The starting design was a nanobody modelled against glutaredoxin, with its CDR1 and CDR3 loops gathered around an aromatic side chain of the target and its CDR2 lying along the neighbouring helical surface. All structures and effects described here were predicted and may not reflect real binding.

Target: METIDKIKQQIAENTILLYMKGSPKLPSCGFSSQASQALMACGEKFAYVDILQNPDIRAELPKYAQWPTFPQLWVEGELIGGCDIILEMFQKGELQPLIKEAAARNEGDAE

Starting binder: QVQLVQSGGGLVQAGGSLRLSCAASVRISSLKIIGWYRQAPGKQRELVADISSTGFTYYADSGKGRFTISRDNAKNTVYLQMNRLKPEDTAVYYCHAFEDYNDENAAWGQGTQVTVSS

A model of the two together, with the target as the first chain:
Amino acid sequence: METIDKIKQQIAENTILLYMKGSPKLPSCGFSSQASQALMACGEKFAYVDILQNPDIRAELPKYAQWPTFPQLWVEGELIGGCDIILEMFQKGELQPLIKEAAARNEGDAE
Amino acid sequence: QVQLVQSGGGLVQAGGSLRLSCAASVRISSLKIIGWYRQAPGKQRELVADISSTGFTYYADSGKGRFTISRDNAKNTVYLQMNRLKPEDTAVYYCHAFEDYNDENAAWGQGTQVTVSS
């Protein structure tokens, strides 16, 4: 499977998806730690991809997304932003409603 | 070029406490994220705790509830208070900071040995 097809599939199949360095339990850098912590505080399950263990995705996703940095938060197929945007939305109280509404829509569609 | 100077490590018995300090050559309010990593012999470096410019904190599970990160803008210093230390906390601790949201612009401290005897 080509890398771009993996990226499209991941984004399509995961309602809330975080591309990050490391994992939410063991983030490898401060931007990924801050972004994943804010996302976990929203209280909904999310998928992640550790781009340090997926160098093909690390190389191709910035081109596909036209977003050069990690982490990247994707919700319902759309790029929300990186660490700065995630933290800003969290502090303004905007992130949690976005995440909970996306999760609620997915539960309504799931079997 | 940001320089980070660490202090506060050493030898302590299990159950004891240490406070690590990391002083920056620039105002710490201009740094995006400051934190500590640690590396034990033969192990990969791991993130321990960090704090954003607005004060939002992250703690790894290995130190959650025992470690507290804090900042003092007047002293240009970030602290890691480590309580109830265990032998498995033995490592070299590195202060680290991102200057901007480009993850290629990072600064590292020189490293501080923490040794916890059983």

With residues numbered sequentially along each chain, binder K32, I33, F98, Y101 and D103 surrounded target F31, and D103 formed a salt bridge with target K21. Binder D50 hydrogen-bonded to target S33 and Q34, the backbone of binder F56 to Q34, and framework Y37 to the backbone of target G30. Binder Y58 lay across target P27, S33 and Q37.

The first mutant combined D50E in CDR2 with D103E in CDR3, and predicted binding was diminished. Both changes kept the charge but lengthened the side chain, perhaps overshooting the polar partners of the aspartates. The mutant could not be placed reliably, so its contacts were unknown.

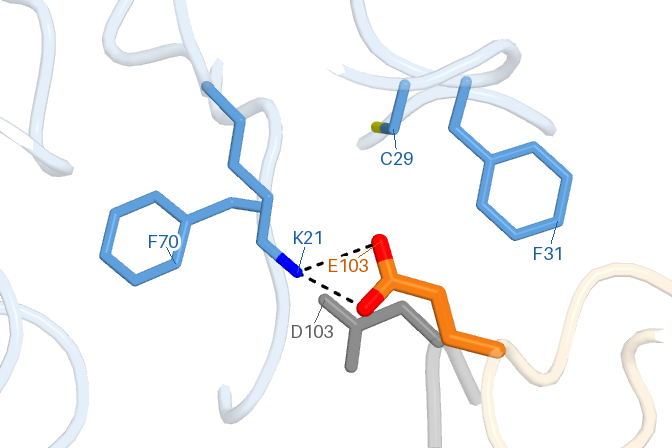
Binder D103E near target K21 and F31, with the old side chain gray, the new one orange and target residues blue. In every panel, a dashed line is a polar contact in that particular model; the text follows the consensus of the predictions, so the two can differ.

With K32L in CDR1 and Y58H in CDR2, predicted affinity sank far below the running best, still the starting design. Lysine had touched target F31, and histidine offered a smaller ring than tyrosine for covering P27, S33 and Q37. No dependable pose emerged to show which mattered.

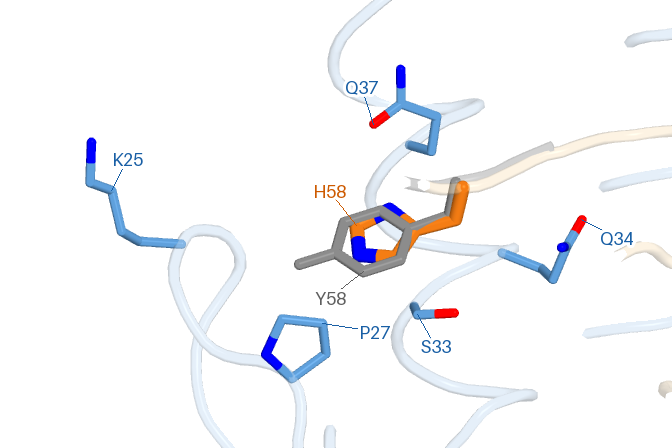
Binder Y58H near target P27, S33 and Q37.

Given Y58L and the CDR3 change D100H, affinity was expected to decrease sharply. The pose was again uncertain. Since binder D100 had only grazed target F31, losing the broad ring at 58 was the likelier cause.

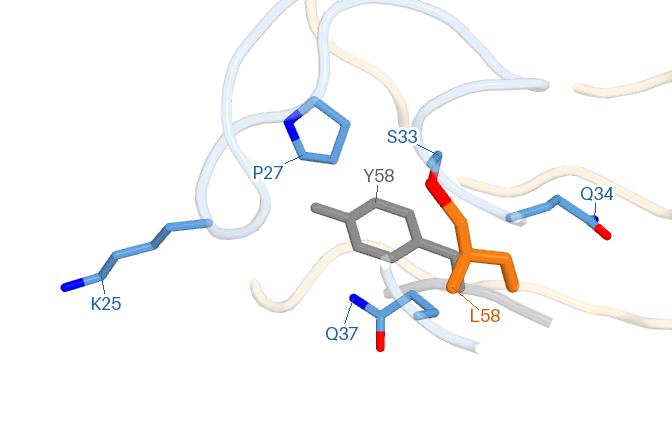
Binder Y58L near target P27, S33 and Q37.

When Y101M and D103S were introduced into CDR3, predicted binding stayed about the same, and neither was kept. Methionine preserved the tyrosine's contacts with target F31 and D84 and added C83. Serine gave up the K21 salt bridge, and binder Y37 lost its hydrogen bond, so gains and losses may have cancelled.

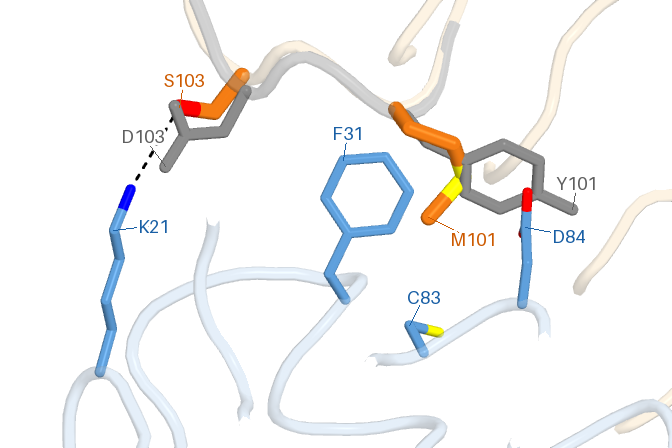
Binder Y101M and D103S with target K21, F31, C83 and D84.

The binder with S52T, Y58R and D103I was predicted to underperform the running best by a wide margin. Binder S52, in CDR2, had only skimmed target Q34 and L87. The other changes removed the ring over P27 and the charge facing K21, but without a trustworthy pose the cause remained open.

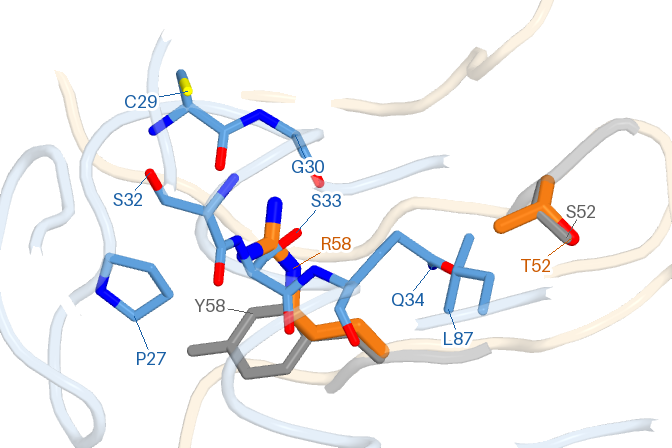
Binder Y58R and S52T, laid onto the earlier design's pose, near target P27, S33, Q34 and L87.

Taken together, T54Q and T57Y in CDR2 and F98V in CDR3 seemed to help predicted binding, and this mutant became the running best. The longer glutamine reached target L87 and Q91, where threonine had merely brushed Q91, a plausible source of the gain. Position 57 remained peripheral, and valine kept target F31 but lost C29. Binder Y58 gained a hydrogen bond to the backbone of target K25, while the K21 salt bridge disappeared.

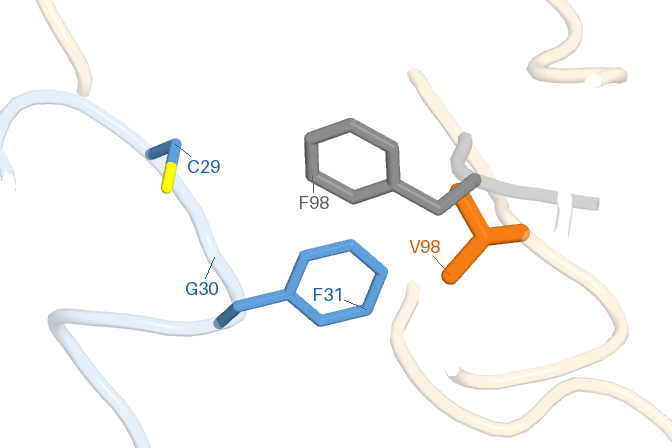
Binder F98V beside target C29, G30 and F31.

The next mutant paired Q54T with V98N, leaving predicted binding essentially unaffected, and was set aside. Threonine held target Q91 but lost L87. Asparagine still touched target F31, and the backbone of binder Y57 gained a hydrogen bond to Q37, possibly offsetting that loss and others nearby.

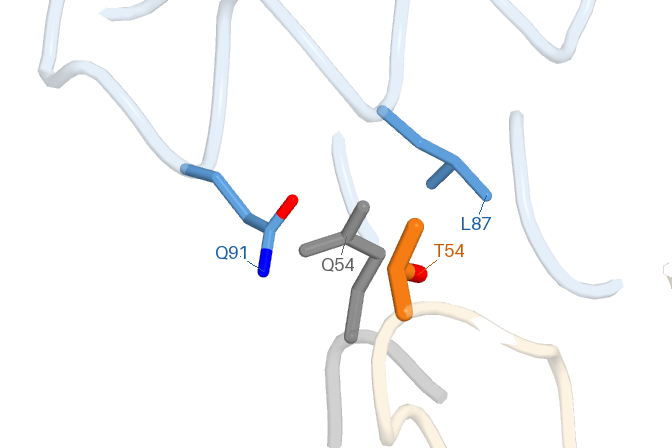
Binder Q54T beside target L87 and Q91.

With V98N and A106D, both in CDR3, predicted affinity rose far above the running best, and both were carried forward. Asparagine again met target F31, and the bond from the Y57 backbone to Q37 again appeared, this time with binder Q54 retained. Position 106 had no lasting target contact before or after. Any effect there was presumably indirect, and the contacts did not explain the size of the gain.

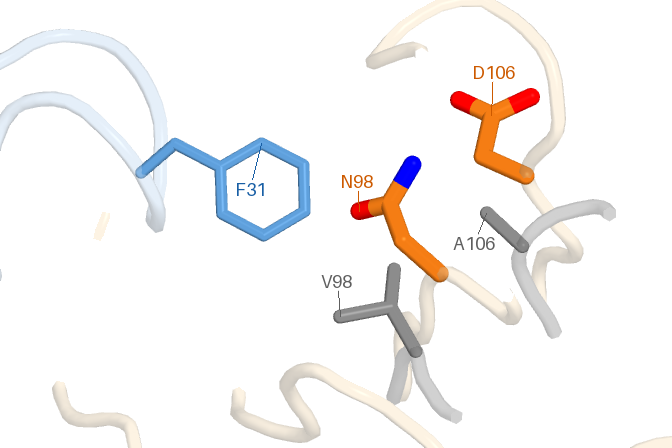
Binder V98N and A106D, with target F31.

For I33N, S52T and Y101S together, affinity was expected to fall steeply. Binder I33 had rested against target G30, F31 and Q34, S52 against Q34, and Y101 against F31, C83 and D84. The complex could not be modelled with confidence, but smaller or more polar replacements probably stripped nonpolar cover from F31.

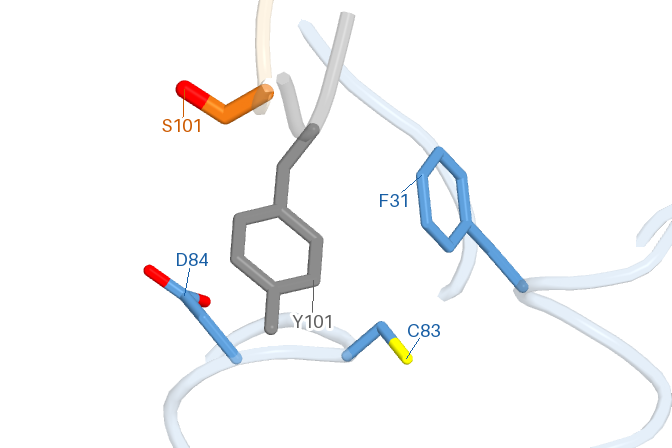
Binder Y101S, laid onto the earlier design's pose, near target F31, C83 and D84.

Introducing I33L and S52L left predicted binding about level, and the running best stood. L33 kept target G30 and F31 but released Q34, while L52 spread across F31, Q34, C83 and L87. Binder Q54 lost L87, so the larger side chain may have redistributed contact more than it strengthened it.

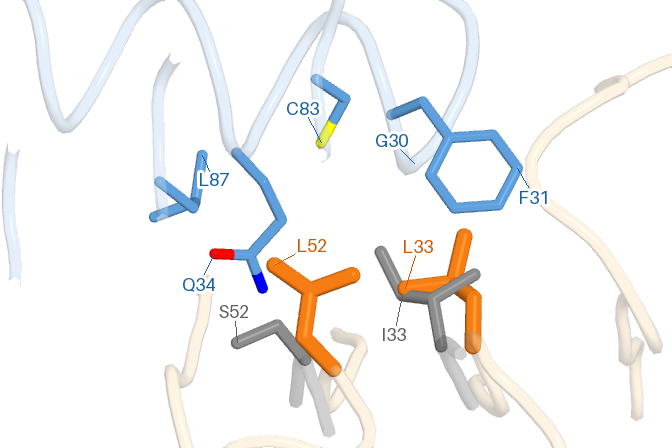
Binder I33L and S52L among target G30, F31, Q34, C83 and L87.

The binder with Y57N and D100T underperformed the running best in the prediction. Position 100 remained marginal to target F31, but position 57 lost its backbone hydrogen bond to Q37, and binder Y37 lost its bond to G30. Asparagine has the same backbone groups as tyrosine, so the loop had presumably shifted.

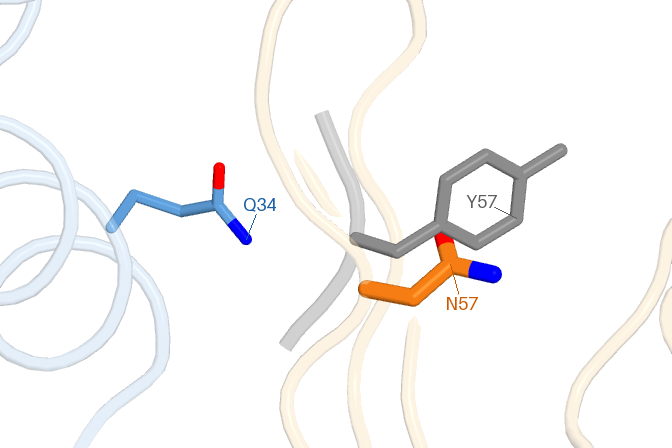
Binder Y57N near target Q34.

Pairing Y57N with D103T seemed to hurt predicted binding badly. The same hydrogen bonds vanished. Threonine also stayed against target F31 without forming the K21 salt bridge, which the running best had regained, and binder K32 left F31. Losing both the CDR2 bond and the charge pair may have deepened the drop.

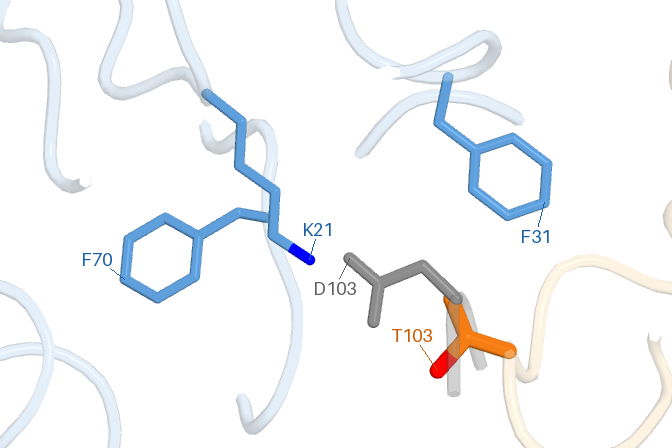
Binder D103T near target K21, F31 and F70.

Another mutant carried Y58V and Y101I, which greatly diminished predicted binding. Valine touched target S33, Q34 and Q37 but no longer P27. Isoleucine kept D84 but lost F31 and C83. These short, branched side chains apparently lacked the tyrosines' reach.

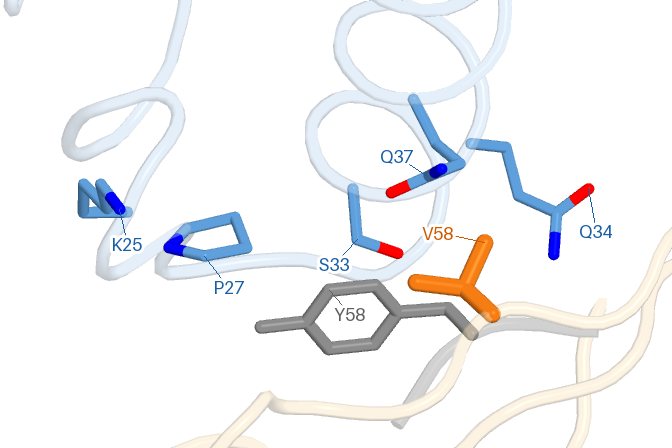
Binder Y58V near target P27, S33, Q34 and Q37.

With F56Y and Y57K in CDR2, predicted affinity rose above the running best, and both changes were kept. Y56 retained the backbone bond to target Q34 and contact with F90, though not Q91, while K57 retained the backbone bond to Q37. No new contact accounted for the improvement.

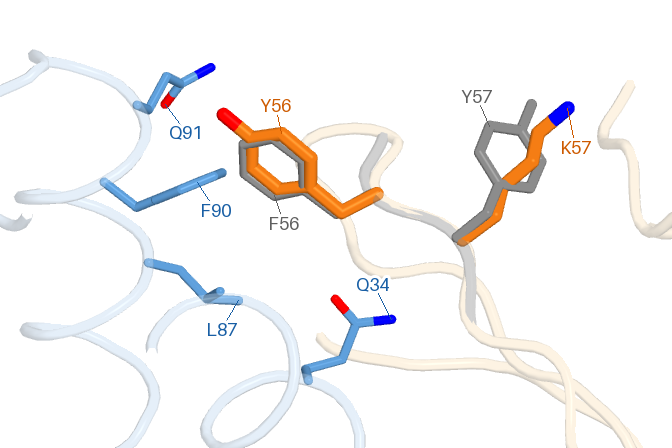
Binder F56Y and Y57K near target Q34, L87, F90 and Q91.

Under Y56I and Y101M, affinity was expected to decrease markedly. Isoleucine still bonded to target Q34 through its backbone and touched F90, and methionine kept F31, C83 and D84. However, binder K32 left F31 and Y37 lost its bond to G30. Because Y101M had appeared in a neutral mutant, suspicion fell on the missing ring at 56, although the backgrounds differed.

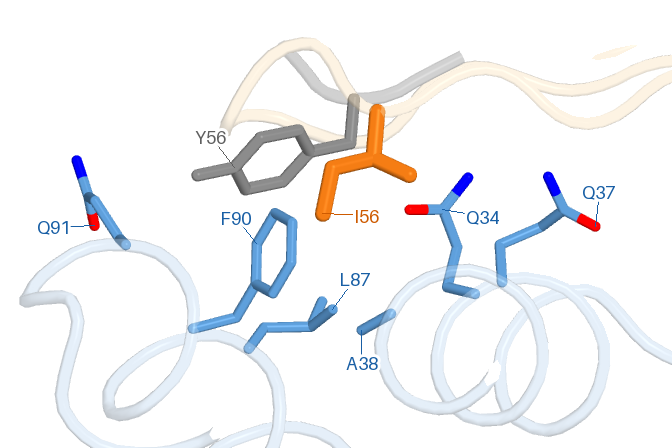
Binder Y56I near target Q34, Q37, L87 and F90.

When Q54V and Y58H were introduced, predicted binding weakened greatly. Valine was probably too short to span target L87 and Q91, and histidine again replaced the tyrosine over P27, S33 and Q37. No reliable pose was available to confirm either reading.

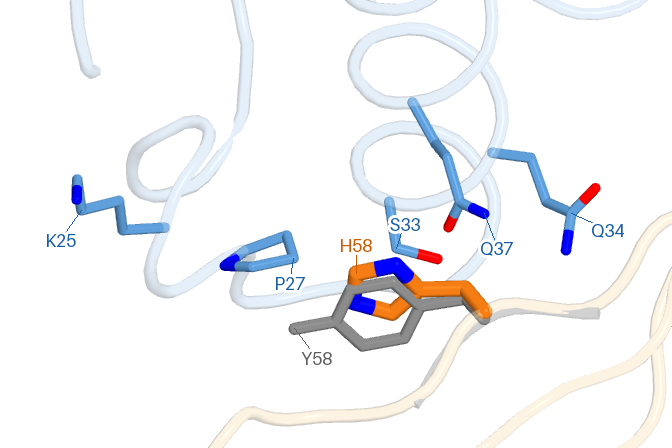
Binder Y58H beside target P27, S33 and Q37.

The best design overall was therefore the F56Y, Y57K mutant, differing from the start by T54Q, F56Y, T57K, F98N and A106D. It was predicted to bind far better than the start, with a confidently modelled interface that also set framework L47 against target P27 and paired binder D61 with target K25.

Final binder: QVQLVQSGGGLVQAGGSLRLSCAASVRISSLKIIGWYRQAPGKQRELVADISSQGYKYYADSGKGRFTISRDNAKNTVYLQMNRLKPEDTAVYYCHANEDYNDENDAWGQGTQVTVSS

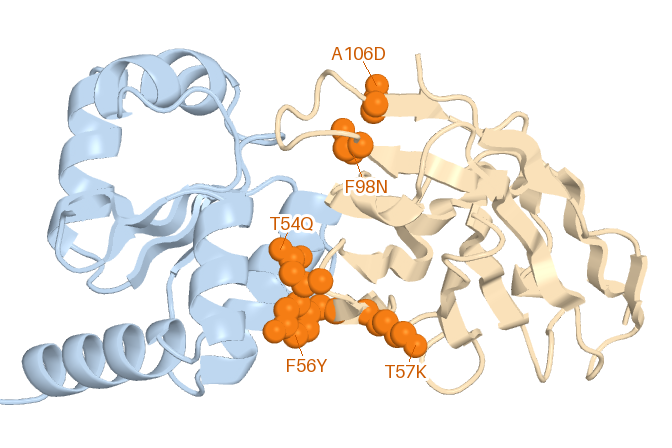
The final complex, with the target pale blue, the binder pale orange and side chains differing from the start as orange spheres.

For this target, the predictions favored enclosing F31 with a nonpolar side chain at binder position 33 and a long or aromatic one at 101, while 98 needed no ring. Along CDR2 they favored glutamine at 54 reaching target L87 and Q91, an aromatic at 56 against F90, and backbone hydrogen bonds from 56 and 57 to Q34 and Q37. Tyrosine at 58 over target P27 was the most consistent preference, since every mutant replacing it fared far worse, though always alongside other changes. The best design also kept binder D50 bonded to target S33 and Q34 and D103 paired with K21, although that salt bridge was sometimes dispensable. The predictions argued against replacing Y58, placing asparagine at 57, or putting short or branched side chains at 56 and 101.